User: The target is a Se/S carrier protein-like domain-containing protein from Geotoga petraea, and the site spans strands, helices and neighbouring loops.

Its sequence is: MKTTLDLDSVLIIKNYKLISIKKMLDKKGIFSKIYPAPKSILESCAPIITFCSEDAKKIETELNQTAIDFEIEKLEFDIIQELLKK

The starting antibody Fv is: VH: EVQLVESGGGVVQPGGSLRLSCAASGFKSNFSRMHWVRQAPGKGLEWVSVISRSSGTPYYADSVKGRFSISRDDSKNSLYLQMNSLRTEDTALYYCAKRTVPSPGPSGDVSPMLDVWGQGTTVTVSS VL: QSVLTQPPSASGTPGQRVTISCSGSSSKIVDSDINWYQQLPGTAPKLLIYSNNYRPSGVPDRFSGSKSGTSASLAISGLQSEDEADYYCAARLIDQPYVFGGGTKLTVL

How do they meet?

Advisor: All structures and binding effects here are computed, and none is measured in a laboratory. Numbering is sequential along each chain; H: and L: mark the antibody's heavy and light chains, and target residues have no prefix.

H:Arg33 and H:Arg99 form salt bridges with Glu71 on a strand, while CDR-H2 hydrogen-bonds to Glu60 and Asn64 on a helix. CDR-H3 covers Ile12 and Ile13, and L:Asp33 pairs with Lys14. This is the initial template, the running best against which each design is judged.

User: What does asparagine in place of H:Gly108 do?

Advisor: The swap is predicted to be tolerated, with no gain, so the template stays. Glycine only grazes Leu42, Ser44 and Ala46. Asparagine rests against Leu42 and Ala46 and hydrogen-bonds to the Ile13 backbone, yet these added contacts bring no evident benefit.

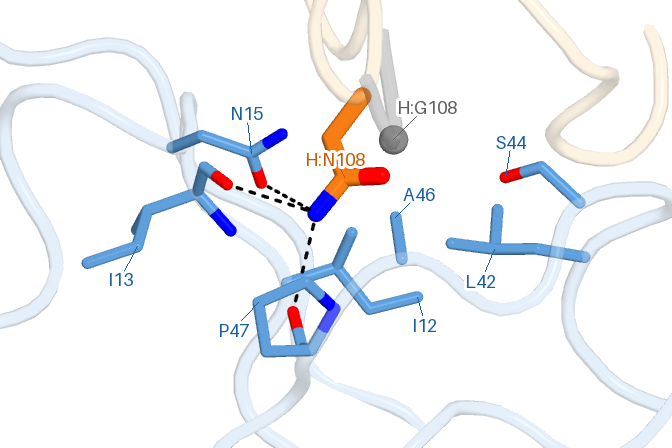
Asparagine (orange) in place of H:Gly108 (gray), with target residues including Ile13, Leu42 and Ala46 in blue. Throughout, dashed lines are the polar contacts of just the one model drawn; the discussion ignores those that don't recur across predictions.

User: And glutamate in place of L:Asp95?

Advisor: This design scores level with the template and is set aside. A faint contact with Asn64 becomes a hydrogen bond between backbones, which makes no direct use of the longer side chain.

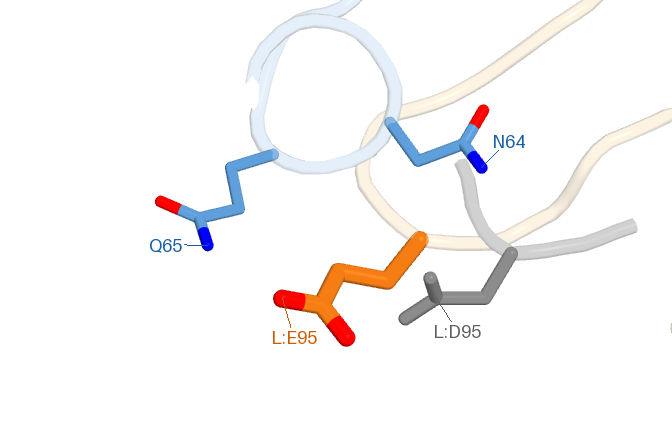
Glutamate in place of L:Asp95, beside Asn64 and Gln65.

User: What about histidine in place of H:Arg33, asparagine in place of H:Gly105 and phenylalanine in place of L:Arg92?

Advisor: Together they are predicted to be damaging. In the template, H:Arg33 pairs with Glu71, H:Gly105 brushes Glu43, and L:Arg92 hydrogen-bonds to Asn64 and the Ile68 backbone. A phenyl ring cannot make those bonds, which may matter, but the design has no reliable pose and no swap can be singled out.

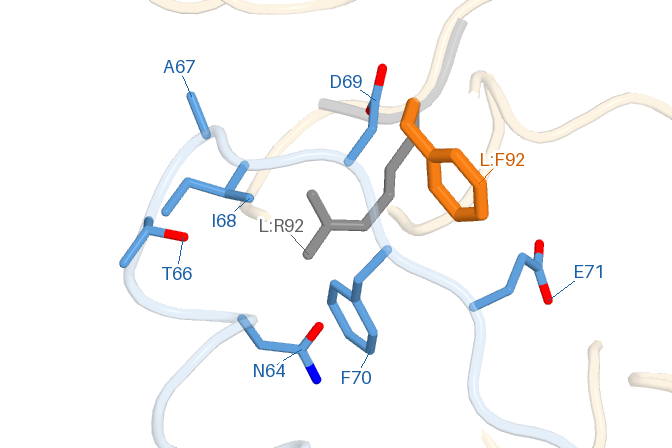
Phenylalanine in place of L:Arg92, overlaid on the template's pose near Asn64, Ile68 and Phe70.

User: Tryptophan in place of H:Ser54, with tyrosine in place of H:Ser103?

Advisor: The pair is predicted to be tolerated, leaving the template unchanged. Tryptophan keeps serine's contact with Ile72 and spreads to Ser53, Ala56 and Lys74. Tyrosine finds no steady partner where serine skims Leu42 and Glu43.

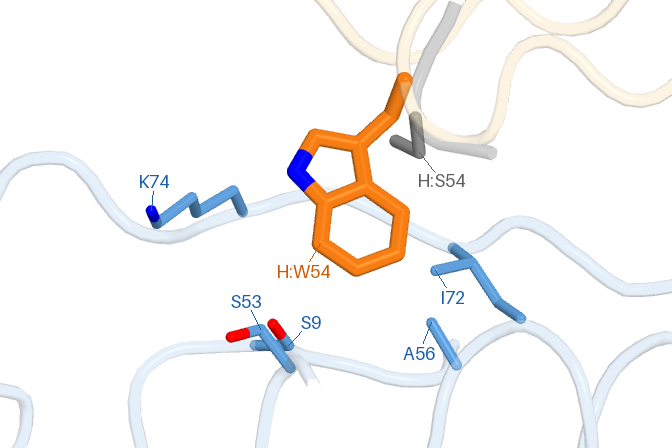
Tryptophan in place of H:Ser54, near Ser53, Ala56, Ile72 and Lys74.

User: Lysine in place of H:Ser52, serine in place of H:Val101 and alanine in place of L:Asp33?

Advisor: This is expected to be a weaker binder. H:Ser52 normally hydrogen-bonds to Glu60, H:Val101 grazes Glu73, and L:Asp33 bridges to Lys14 despite lying near the like-charged Asp69. Losing that bridge may contribute, though the new pose is too uncertain to say.

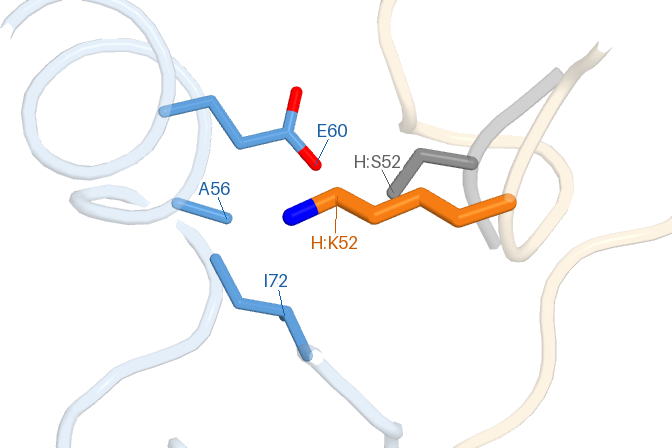
Lysine in place of H:Ser52, overlaid on the template's pose near Ala56, Glu60 and Ile72.

User: How does alanine in place of H:Ser55 fare?

Advisor: It scores below the template. This CDR-H2 serine lies against Ala56 and Lys57 and hydrogen-bonds to Glu60. Alanine lacks the hydroxyl, so that bond plausibly helps in this template, although alanine's own contacts cannot be placed reliably.

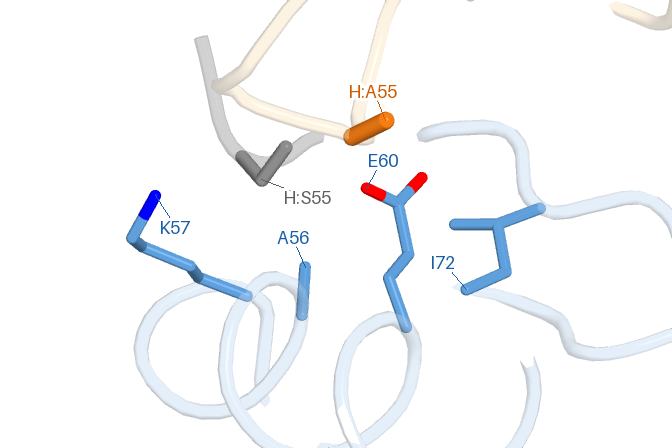
Alanine in place of H:Ser55, with Ala56, Lys57 and Glu60.

User: Phenylalanine in place of H:Arg99, glycine in place of H:Ser107 and tryptophan in place of L:Ile94?

Advisor: The combination is predicted to be damaging. It removes a positive partner of Glu71, trims a residue skimming Ser44 and Ala46, and enlarges one resting on Thr66 and Ala67. Lost charge pairing or crowding could be responsible; no dependable pose distinguishes them.

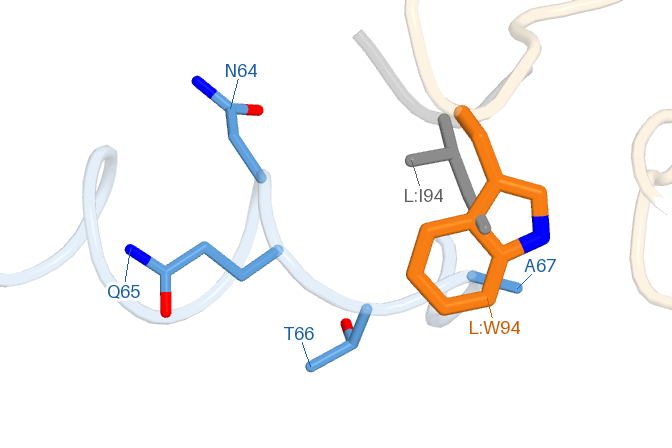
Tryptophan in place of L:Ile94, overlaid on the template's pose beside Thr66 and Ala67.

User: What about phenylalanine in place of H:Pro112?

Advisor: The swap is predicted to be advantageous, and this design becomes the template. Proline reaches only Asp69, whereas phenylalanine extends from CDR-H3 across Ile12, Ile13, Asp69, Phe70 and Glu71. The ring probably covers a partly hydrophobic patch that proline leaves open. The gain comes even though H:Ser52 and H:Ser55 lose their bonds to Glu60, so those bonds are not always needed.

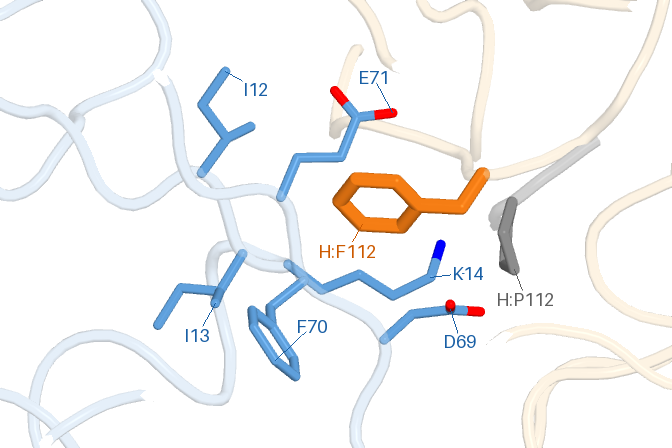
Phenylalanine in place of H:Pro112, among Ile12, Ile13, Asp69, Phe70 and Glu71.

User: Isoleucine in place of H:Pro58, serine in place of L:Asp31 and phenylalanine in place of L:Ser32?

Advisor: This design scores below the new template. Neither residue at H:58 holds a target contact. Both CDR-L1 positions go from brushing Ala67 to resting against it, and the new ring also meets Asp69. Meanwhile H:Phe112 loses Ile13, so the added packing may disturb a more useful contact.

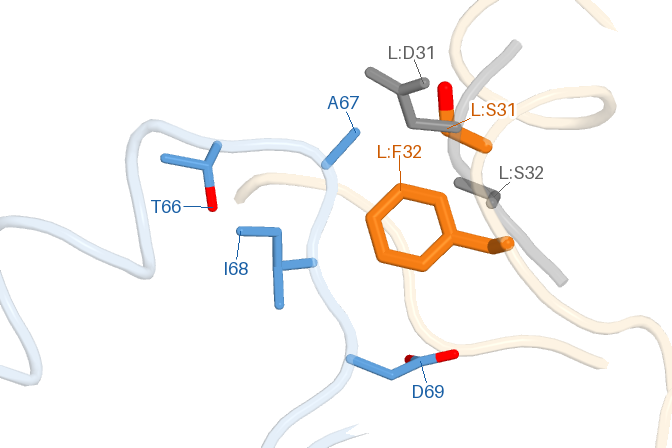
Serine in place of L:Asp31 and phenylalanine in place of L:Ser32, near Ala67 and Asp69.

User: And phenylalanine in place of H:Gly56?

Advisor: A stronger binder is expected, and the swap is carried forward. Glycine has no lasting contact, but the ring reaches Ala56 and the strand residues Ile72, Glu73 and Lys74. Nearby, H:Ser54 gains hydrogen bonds to Glu73 and the Lys74 backbone, suggesting that the ring helps seat CDR-H2 along the strand.

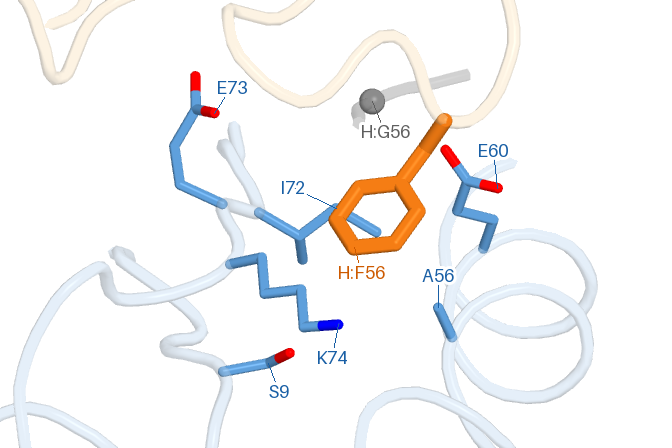
Phenylalanine in place of H:Gly56, with Ala56, Ile72, Glu73 and Lys74.

User: Tryptophan in place of H:Arg33, with isoleucine in place of H:Pro58?

Advisor: This design scores above the template and replaces it. Tryptophan gives up arginine's salt bridge to Glu71 but lies along Phe70, Glu71 and Ile72, hydrogen-bonding to the Ile72 backbone. An indole offers both a broad face and a hydrogen-bond donor, which may suit this strand. H:58 still has no steady contact, but the swaps come together, so neither earns sole credit.

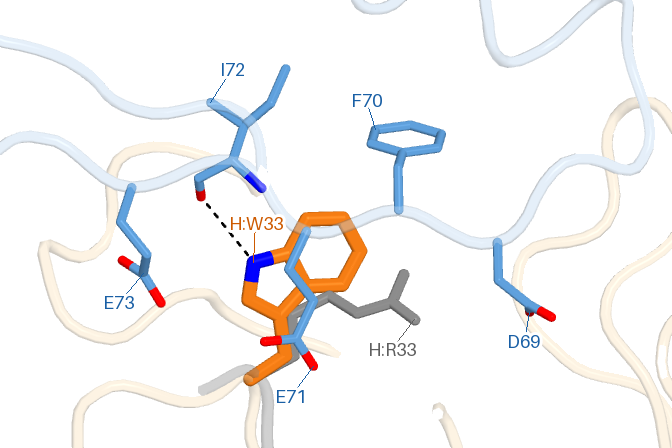
Tryptophan in place of H:Arg33, beside Phe70, Glu71 and Ile72.

User: Glycine in place of H:Ser52, lysine in place of H:Arg53 and glutamine in place of H:Arg99?

Advisor: This is expected to be a far weaker binder. In the template, H:Ser52 grazes Ile72 and Glu73, the H:Arg53 backbone bonds to Glu73, and H:Arg99 supplies the remaining salt bridge to Glu71. Neutral glutamine may leave that charge uncompensated, but the combined swaps and an unreliable pose keep the cause open.

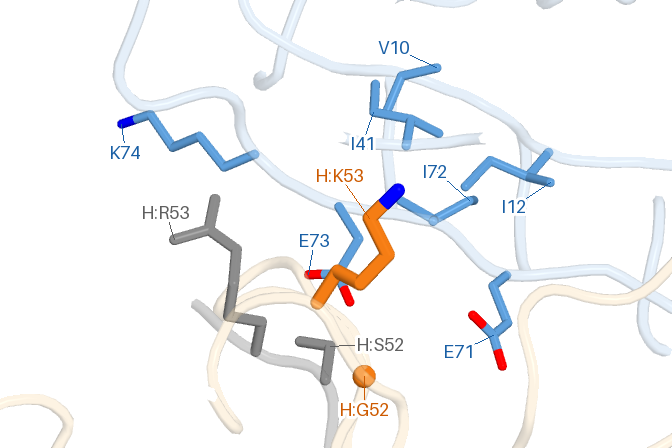
Glycine in place of H:Ser52 and lysine in place of H:Arg53, overlaid on the template's pose near Ile72 and Glu73.

User: What does tyrosine in place of L:Ser32 do?

Advisor: It is predicted to be damaging. Serine lightly touches Ala67, while tyrosine finds no stable partner and the pose shifts. New hydrogen bonds form to Glu60 and Glu71, but H:Phe31 loses Ile41 and Glu73, and H:Trp33 loses its packing against Glu71. Bulk here may unsettle the heavy chain's fit.

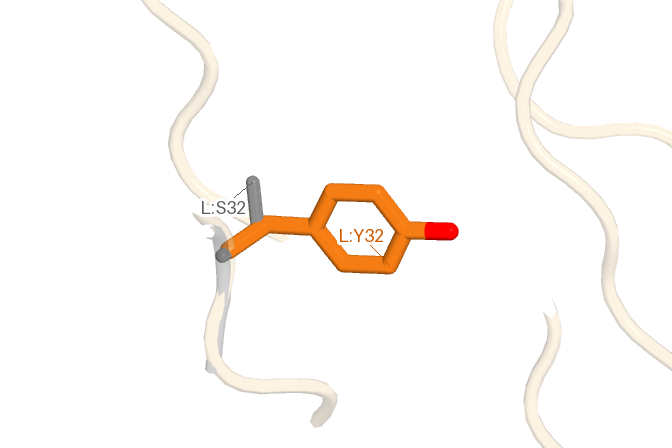
Tyrosine in place of L:Ser32, with no target residue near enough to draw.

User: Serine in place of H:Asn30, glycine in place of H:Ser32 and asparagine in place of H:Gly108?

Advisor: The set is predicted to be advantageous and enters the template. Local contacts hardly explain why: H:30 has no steady partner, H:32 remains marginal, and H:108 keeps its backbone bond to Ser44. Elsewhere, H:Trp33 gains a hydrogen bond to Glu73 and H:Arg53 a salt bridge to Glu76, while H:Phe56 loses Ser53 and Ile72. The loops may be settling differently.

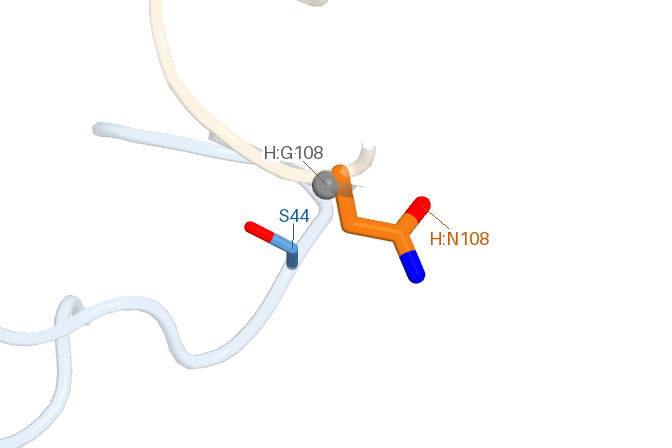
Asparagine in place of H:Gly108, beside Ser44.

User: And serine in place of H:Phe31?

Advisor: The design scores below the template. Phenylalanine spans Ser40, Ile41, Glu73 and Leu75, whereas serine reaches only Ile41. Its new hydrogen bond to that residue's backbone apparently cannot replace the ring's broad coverage.

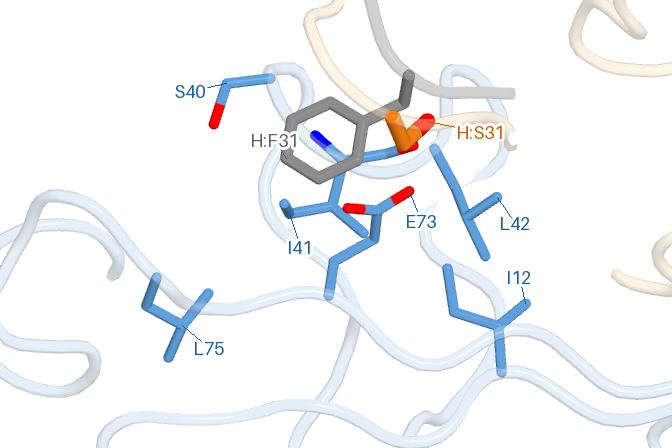
Serine in place of H:Phe31, near Ser40, Ile41, Glu73 and Leu75.

User: Which design is best overall?

Advisor: The current template, which is expected to be a far stronger binder than the start. It carries H:Ser30, H:Gly32, H:Trp33, H:Phe56, H:Ile58, H:Asn108 and H:Phe112, with the light chain unchanged.

Its sequence is: VH: EVQLVESGGGVVQPGGSLRLSCAASGFKSSFGWMHWVRQAPGKGLEWVSVISRSSFTIYYADSVKGRFSISRDDSKNSLYLQMNSLRTEDTALYYCAKRTVPSPGPSNDVSFMLDVWGQGTTVTVSS VL: QSVLTQPPSASGTPGQRVTISCSGSSSKIVDSDINWYQQLPGTAPKLLIYSNNYRPSGVPDRFSGSKSGTSASLAISGLQSEDEADYYCAARLIDQPYVFGGGTKLTVL

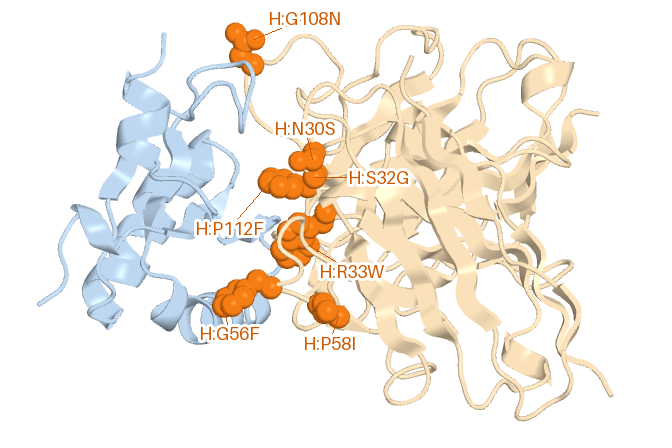
The final complex, with the target pale blue, the binder pale orange and the changed side chains as orange spheres.

User: So what does this target want from a binder?

Advisor: The predictions favor aromatic side chains on and around the Glu71 to Lys74 strand: H:Phe112 over Ile12, Ile13 and Phe70, H:Trp33 along Phe70 to Ile72, H:Phe56 against Lys74, and H:Phe31 across Ile41 and Leu75.

They also favor keeping polar partners around those rings: positive H:Arg99 for Glu71, negative L:Asp33 for Lys14, and hydrogen-bonding L:Arg92 for Asn64 and Ile68, although that evidence comes from combined swaps. They discourage shrinking H:Phe31, putting a large ring at L:32 and, at least in the starting design, removing the H:Ser55 hydroxyl.